Interviewer: What is the target?

Designer: It is the ribosomal processing cysteine protease Prp from Oscillospiraceae, possibly just one domain. The binder is an antibody Fv, with heavy (HC) and light (LC) chains numbered sequentially.

Interviewer: Here is the target sequence: MIKAEFFVTSRQQMVGFHIHGHAGYAAAGEDVICAFVSSAAYMTANTLTEIMGIPAEACAEDGDMLVRINEKDAGRCRELLEGLRLHLLNTEEQYPHYVKVIITEV

And the starting antibody: VH: EVQLQQSGAELVKPGASVKLSCTSSGFSITRDYIQWVKQRPEEGLEWIGRIYAEDGDTKYDPKFQGKATITVDTSSNTAYLQLNSLTSEDTALYYCTRRDVLSPKYEEYWGQGTLVTVSA VL: DIQMTQSPASLSASVGETVTITCRASGNIGRYLSWFQQKQGKSPQLLVYSASYLADGVPSRFSGSGSGTQYSLKINSLQPEDFGTYYCQHSFKSPSTFGGGTKLEIK

Here is the predicted structure of the unmutated complex.
């Protein structure tokens, strides 16, 4: 199961995400689901850091990704991060046994 | 301040195995990535692998596949590195590091290192 | 696997000088790069994460830069406590390899 965890503050500011785990689908299908999730996550992280210039903690390893931003910057990143969350929610709807999207208050 | 305590130095014979420990004090490692890093004398740092403590998922450098096994016991806040079939090439200082997924700041804590000496 | 080529391997400089250490990745690592300082007999310590952001407590004379495959650590106004060995590490994909290190010696 791939877990996509979005971090939200008590003030409802989205401040990052953590993606980890394995889909467990058939070998070809697992590659596709993992690639789909990873591609969206990398695009989001690269947009934050390379395009928007947002100071962000980021690390990645073969589909695992952790991204954190300062709460002061959350307003500038809201649409991008919510866009990622919506994308992964749609993926979860298509593959409910392989992808799980959750919210964690931090 | 140091939050990771590693086990003491090991003197072992070729062909033996050793299991090193890395204990977190004062906080749970359940939401942590724990990495292990090797440093041979007068050489650089070498990434061995890492475990995510919540699900036990591991990644290894291919050079350490079959040589190293990383495990975690979340109830004791301890990560382990087992090294098998020891040779003189395994004589090194071994560090553990941790990264807490929930932390609002990028923090990476390093243990003090454990010296493993493989001698006939 | 992505290899990190760090240069120079060693460097001598005087207090007050500015030095630059570089790392080149064999493929794009998307700014997923950290810099560490290791003083003799001590564990490595994080200086810079995500290519350019200083870890807490790191003096502002340190700065990181770069993108894609080319990254640098710059130390302005070198201090006696800055001597030691510096390493870069990427965290773009497994294995998260280190550069070969740069030994910084004070003249």
């Amino acid at each position: 199961m791939i877990k996509a965890e979005f971090f939200v503050t008590s003030r409802q500011q989205m401040v990052g995400f953590h993606i980890h785990g394995h889909a467990g689908y058939a070998a070809a299908g697992e590659d596709v689901i993992c690639a789909f999730v990873s591609s969206a996550a990398y695009m989001t992280a690269n947009t934050l850091t390379e395009i928007m210039g947002i100071p962000a903690e980021a690390c990645a390893e073969d589909g695992d990704m952790l991204v954190r931003i300062n709460e002061k910057d959350a307003g500038r990143c809201r649409e991008l991060l919510e866009g990622l969350r919506l994308h992964l929610l749609n993926t979860e709807e298509q593959y409910p046994h392989y992808v799980k999207v959750i919210i964690t208050e931090v | 301040e140091v939050q990771l305590q590693q086990s003491g130095a090991e003197l072992v014979k070729p062909g033996a195995s050793v299991k090193l420990s890395c204990t977190s004090s004062g906080f749970s490692i359940t939401r942590d990535y724990i990495q292990w890093v090797k440093q041979r004398p007068e050489e650089g740092l070498e990434w061995i692998g890492r475990i995510y403590a919540e699900d036990g998922d591991t990644k290894y450098d291919p050079k350490f596949q079959g040589k190293a096994t990383i495990t975690v016991d979340t109830s004791s806040n301890t990560a382990y590195l087992q090294l098998n079939s020891l040779t003189s090439e395994d004589t090194a200082l071994y560090y553990c590091t941790r990264r807490d997924v929930l932390s609002p700041k990028y923090e990476e804590y390093w243990g003090q290192g454990t010296l493993v000496t493989v001698s006939a | 696997d992505i290899q990190m080529t760090q240069s120079p391997a060693s460097l001598s400089a005087s207090v007050g000088e500015t030095v630059t250490i570089t790392c080149r990745a064999s493929g794009n690592i998307g700014r997923y790069l950290s810099w560490f300082q290791q003083k003799q007999g001590k564990s490595p310590q994080l200086l810079v994460y995500s290519a350019s952001y200083l870890a807490d407590g790191v003096p502002s004379r340190f700065s990181g830069s770069g993108s894609g495959t080319q990254y640098s650590l710059k130390i302005n106004s070198l201090q006696p406590e800055d001597f030691g060995t510096y390493y870069c590490q990427h965290s773009f994909k497994s294995p998260s390899t280190f550069g070969g290190g740069t030994k910084l010696e004070i003249k």

Where is the site?

Designer: HC covers a strand surface including target E5, F7, H18 and H20. LC reaches the helix carrying target Y42 and E50, and both chains meet the stretch from E57 to D64. Every structure and binding outcome here is predicted by computer, not measured.

Interviewer: What does HC S103E do?

Designer: This CDR-H3 serine makes a backbone hydrogen bond with target R68. The swap is predicted to be harmless, and the parent sequence stays. Glutamate keeps that bond, which probably depends little on the side chain.

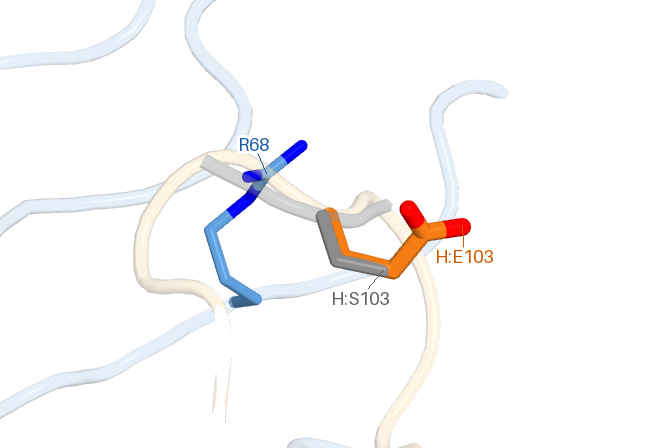
HC S103E beside target R68, with the old side chain gray, the new one orange and target residues blue. Only one of the repeated predictions is pictured each time, with dashes for its possible hydrogen bonds; the text follows the consensus of the predictions, so the two can differ.

Interviewer: And HC D55I?

Designer: D55, in CDR-H2, hydrogen-bonds to target H20. Computed binding goes down sharply, with no reliable placement for the antibody. Isoleucine cannot form that side-chain bond, a likely cause.

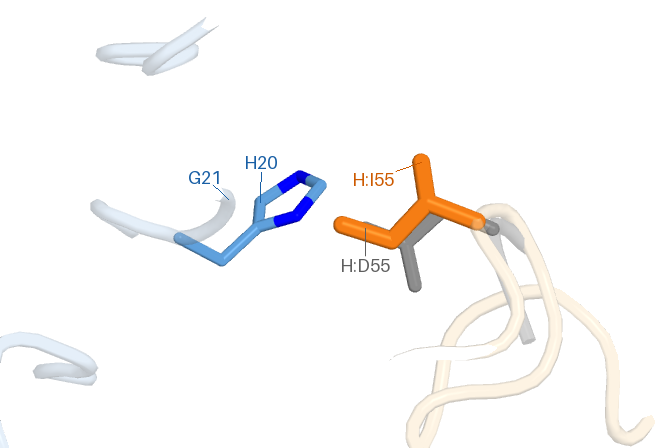
HC D55I overlaid on the parent pose, near target H20 and G21.

Interviewer: What about LC Y32L?

Designer: This CDR-L1 tyrosine rests against target Y42 and A58. The design is predicted to bind far worse. Its pose is uncertain, but leucine probably cannot fill the space like a broad, flat ring.

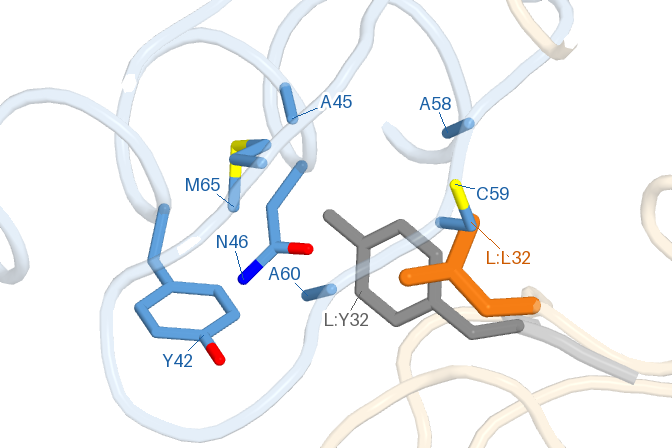
LC Y32L overlaid on the parent pose, with target Y42, A58 and neighbors.

Interviewer: How does LC G30I fare?

Designer: G30, in the same loop, only grazes target N46 and E50. The predicted effect is strongly negative, and no dependable complex emerges. Such faint contacts explain little; isoleucine may crowd the helix or distort the loop.

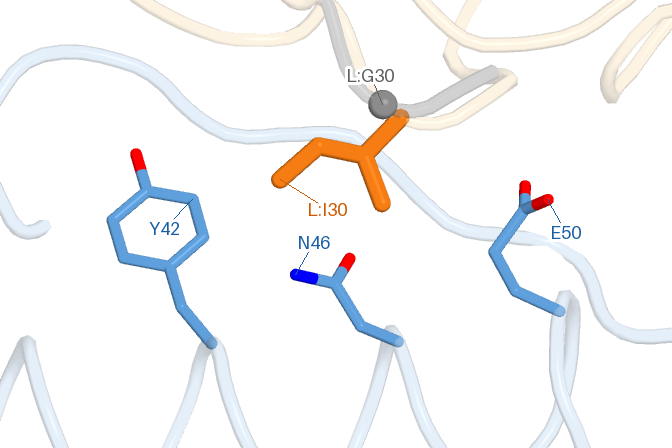
LC G30I overlaid on the parent pose, near target Y42, N46 and E50.

Interviewer: What happens with LC F92L?

Designer: F92, in CDR-L3, lies against target Y42 and makes a backbone hydrogen bond with it. Computed binding holds about steady, so the parent sequence stands. Leucine gives up those contacts but pairs its backbone with that of target E61, which may compensate.

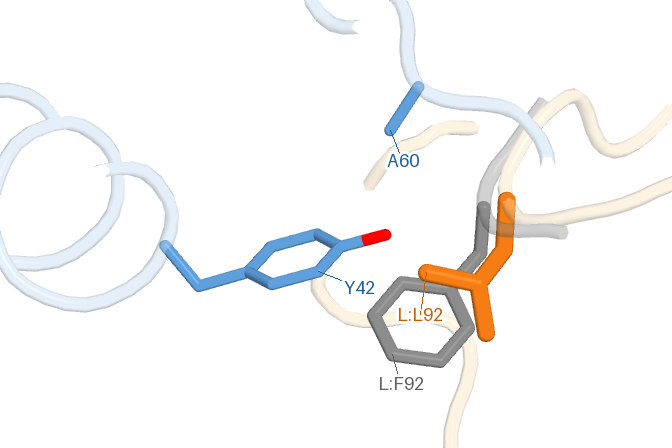
LC F92L with target Y42 and A60.

Interviewer: And HC R50Q?

Designer: R50, in CDR-H2, forms salt bridges with target E61 and D64. The swap is predicted to impair binding severely, leaving the pose unresolved. Glutamine is polar but neutral, so these acids presumably miss the positive charge.

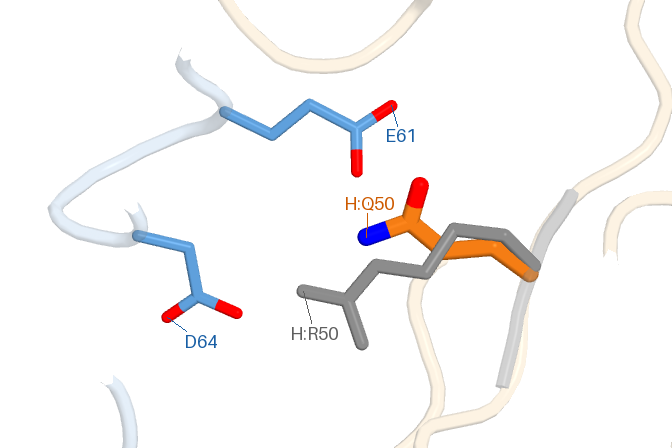
HC R50Q overlaid on the parent pose, facing target E61 and D64.

Interviewer: What about HC R50F?

Designer: It replaces the same bridging arginine, and is predicted to be very harmful, again without a trustworthy pose. Neither a polar amide nor an aromatic ring substitutes, which points to the charge.

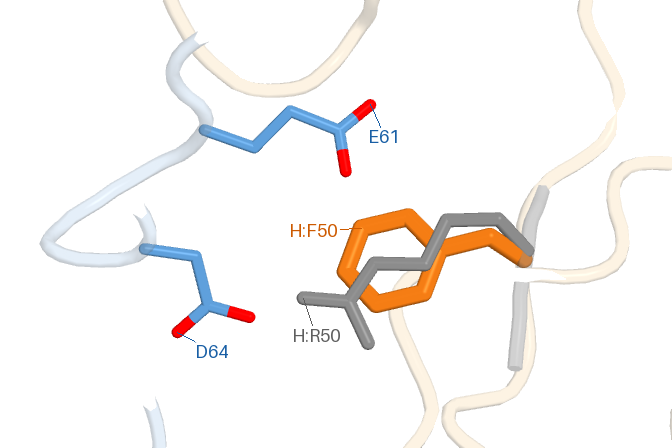
HC R50F overlaid on the parent pose, facing target E61 and D64.

Interviewer: What does HC K105I do?

Designer: This CDR-H3 lysine just brushes target E57. The swap is predicted to improve binding and joins the parent sequence. Isoleucine also makes only glancing contact with E57, so the contacts don't explain the gain. A branched, hydrophobic side chain might steady the loop.

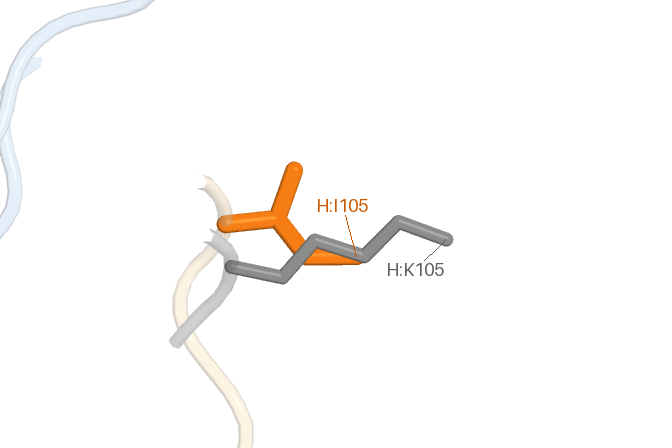
HC K105I, with no target residue close enough to draw.

Interviewer: How about HC Y52H?

Designer: Y52, in CDR-H2, sits against target H18 and H20. The design is predicted to bind much worse than the new parent sequence and has no convincing pose. The smaller, more polar ring probably covers those histidines less well.

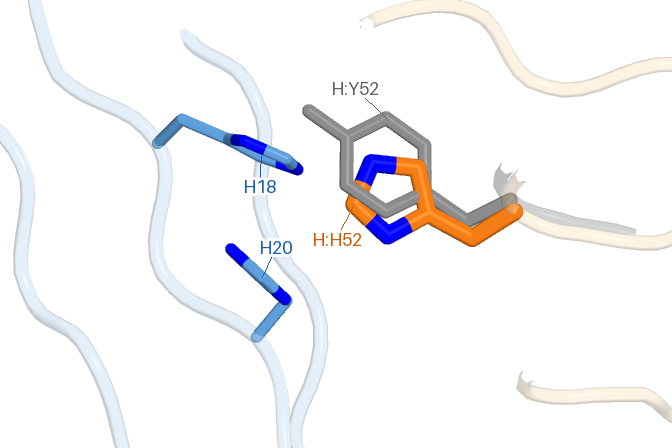
HC Y52H overlaid on the parent pose, with target H18 and H20.

Interviewer: And HC R31G?

Designer: This CDR-H1 arginine makes a salt bridge with target E5. Computed binding goes down steeply, and the placement becomes unreliable. Glycine removes the charge and may loosen the loop; either could contribute.

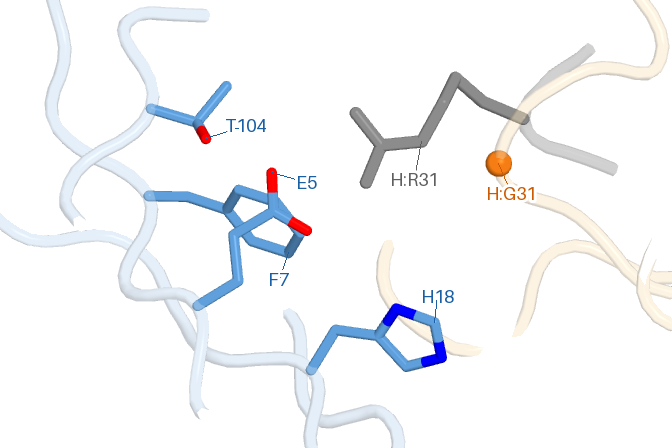
HC R31G overlaid on the parent pose, near target E5, F7, H18 and T104.

Interviewer: What comes of LC Y53R?

Designer: Y53, in CDR-L2, leans on target P55. The predicted effect is neutral, and the swap is not kept. Arginine still meets P55, suggesting its long side chain can stand in for the ring. Elsewhere, HC R50 gains packing against target E61, and HC K59 hydrogen-bonds to the backbone of target D62.

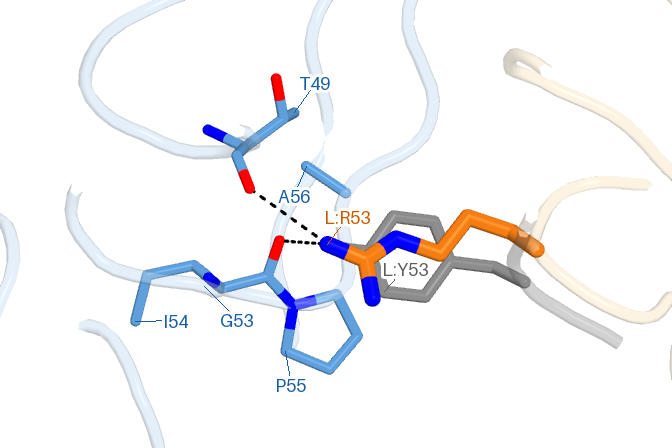
LC Y53R with target P55 and neighbors, including T49 and I54.

Interviewer: What about HC P104I?

Designer: This CDR-H3 proline has only slight contact with target R68. The swap is predicted to impair binding. Isoleucine does pack against R68, but losing proline's hold on the loop shape may cost more than that contact earns.

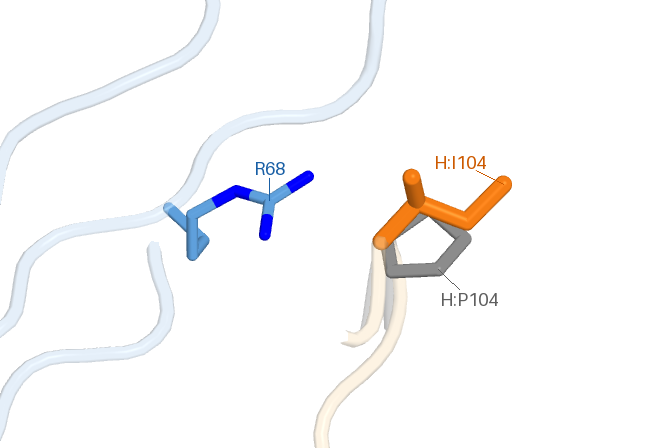
HC P104I beside target R68.

Interviewer: And HC V101W?

Designer: V101, also in CDR-H3, nestles against target H18 and L66. This design is predicted to bind far worse, with no credible docked position. Tryptophan is likely too bulky for the space valine occupies.

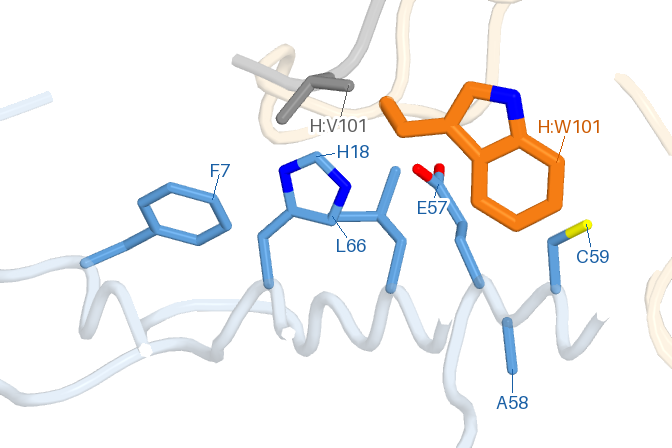
HC V101W overlaid on the parent pose, among target residues including F7, H18 and L66.

Interviewer: How does LC Y53F do?

Designer: It replaces the tyrosine on target P55. Computed binding is essentially unchanged, so tyrosine stays. Phenylalanine contacts target T49, I54 and P55, while HC R99 gains contact with target L66. As arginine also serves, this position seems permissive.

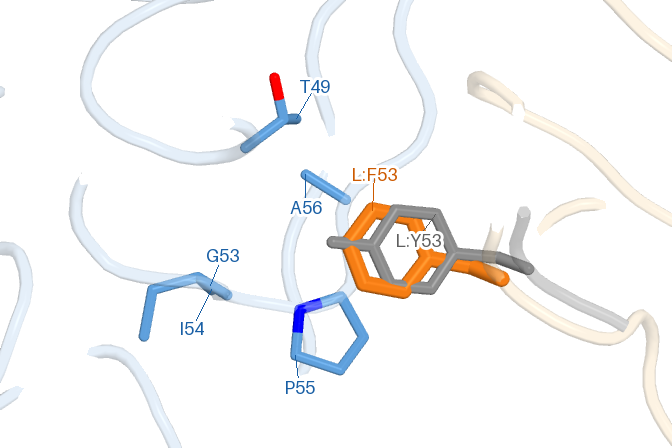
LC Y53F with target T49, I54, P55 and neighbors.

Interviewer: What about LC Y49F?

Designer: This framework tyrosine lies against target E57. The swap is predicted to be very helpful and enters the parent sequence. Phenylalanine keeps E57 and adds target A56. HC R50 now packs against target E61, and HC R99 against target L66, though it also nears the like-charged target R68. Dropping the hydroxyl may allow closer seating, but those packing gains also appear in neutral designs, so the explanation is tentative.

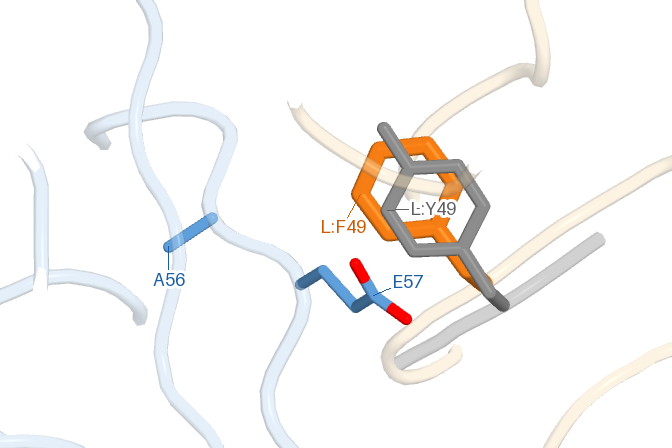
LC Y49F with target A56 and E57.

Interviewer: And LC Y32F?

Designer: In the current parent sequence, Y32 contacts target Y42, A58, C59 and A60. The swap is predicted to be harmless and is not adopted. Phenylalanine instead meets target A45, T49 and A58. HC E54 loses its salt bridge with target K3, and LC F49 its contact with target A56. Given the leucine result, the ring seems to matter more than the hydroxyl.

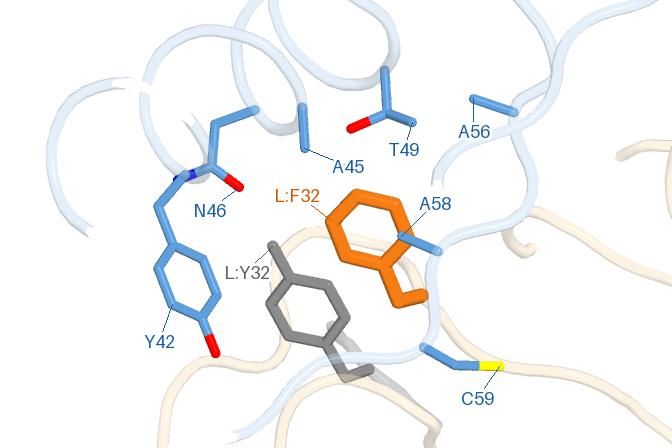
LC Y32F with target Y42, A45, T49, A58 and neighbors.

Interviewer: Which design comes out best overall?

Designer: HC K105I + LC Y49F, which is predicted to bind far better than the start, with a confidently modelled interface. In that complex, HC I105 packs against target A56, E57 and R68.

Its sequence is: VH: EVQLQQSGAELVKPGASVKLSCTSSGFSITRDYIQWVKQRPEEGLEWIGRIYAEDGDTKYDPKFQGKATITVDTSSNTAYLQLNSLTSEDTALYYCTRRDVLSPIYEEYWGQGTLVTVSA VL: DIQMTQSPASLSASVGETVTITCRASGNIGRYLSWFQQKQGKSPQLLVFSASYLADGVPSRFSGSGSGTQYSLKINSLQPEDFGTYYCQHSFKSPSTFGGGTKLEIK

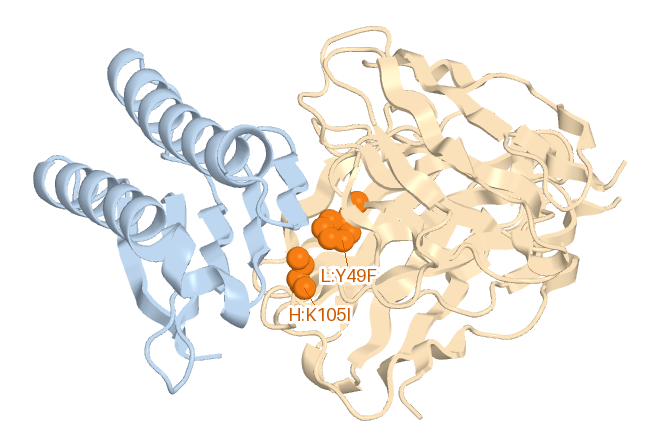
The whole final complex, target pale blue and binder pale orange, with the HC K105I + LC Y49F side chains as orange spheres.

Interviewer: So what does this target want from a binder?

Designer: The predictions favor arginines facing its acids: HC R31 for target E5, and HC R50 for target E61 and D64. Around target H18 and H20, they favor tyrosine at HC 52, hydrogen-bonding aspartate at HC 55 and compact valine at HC 101. Near target A56 to A58, they favor phenylalanine at LC 49, isoleucine at HC 105 and an aromatic ring at LC 32.

HC 103, LC 53 and LC 92 tolerate the swaps tried. The predictions argue against removing those arginines, shrinking the rings at HC 52 or LC 32, adding bulk at HC 101 or LC 30, or giving up the proline at HC 104.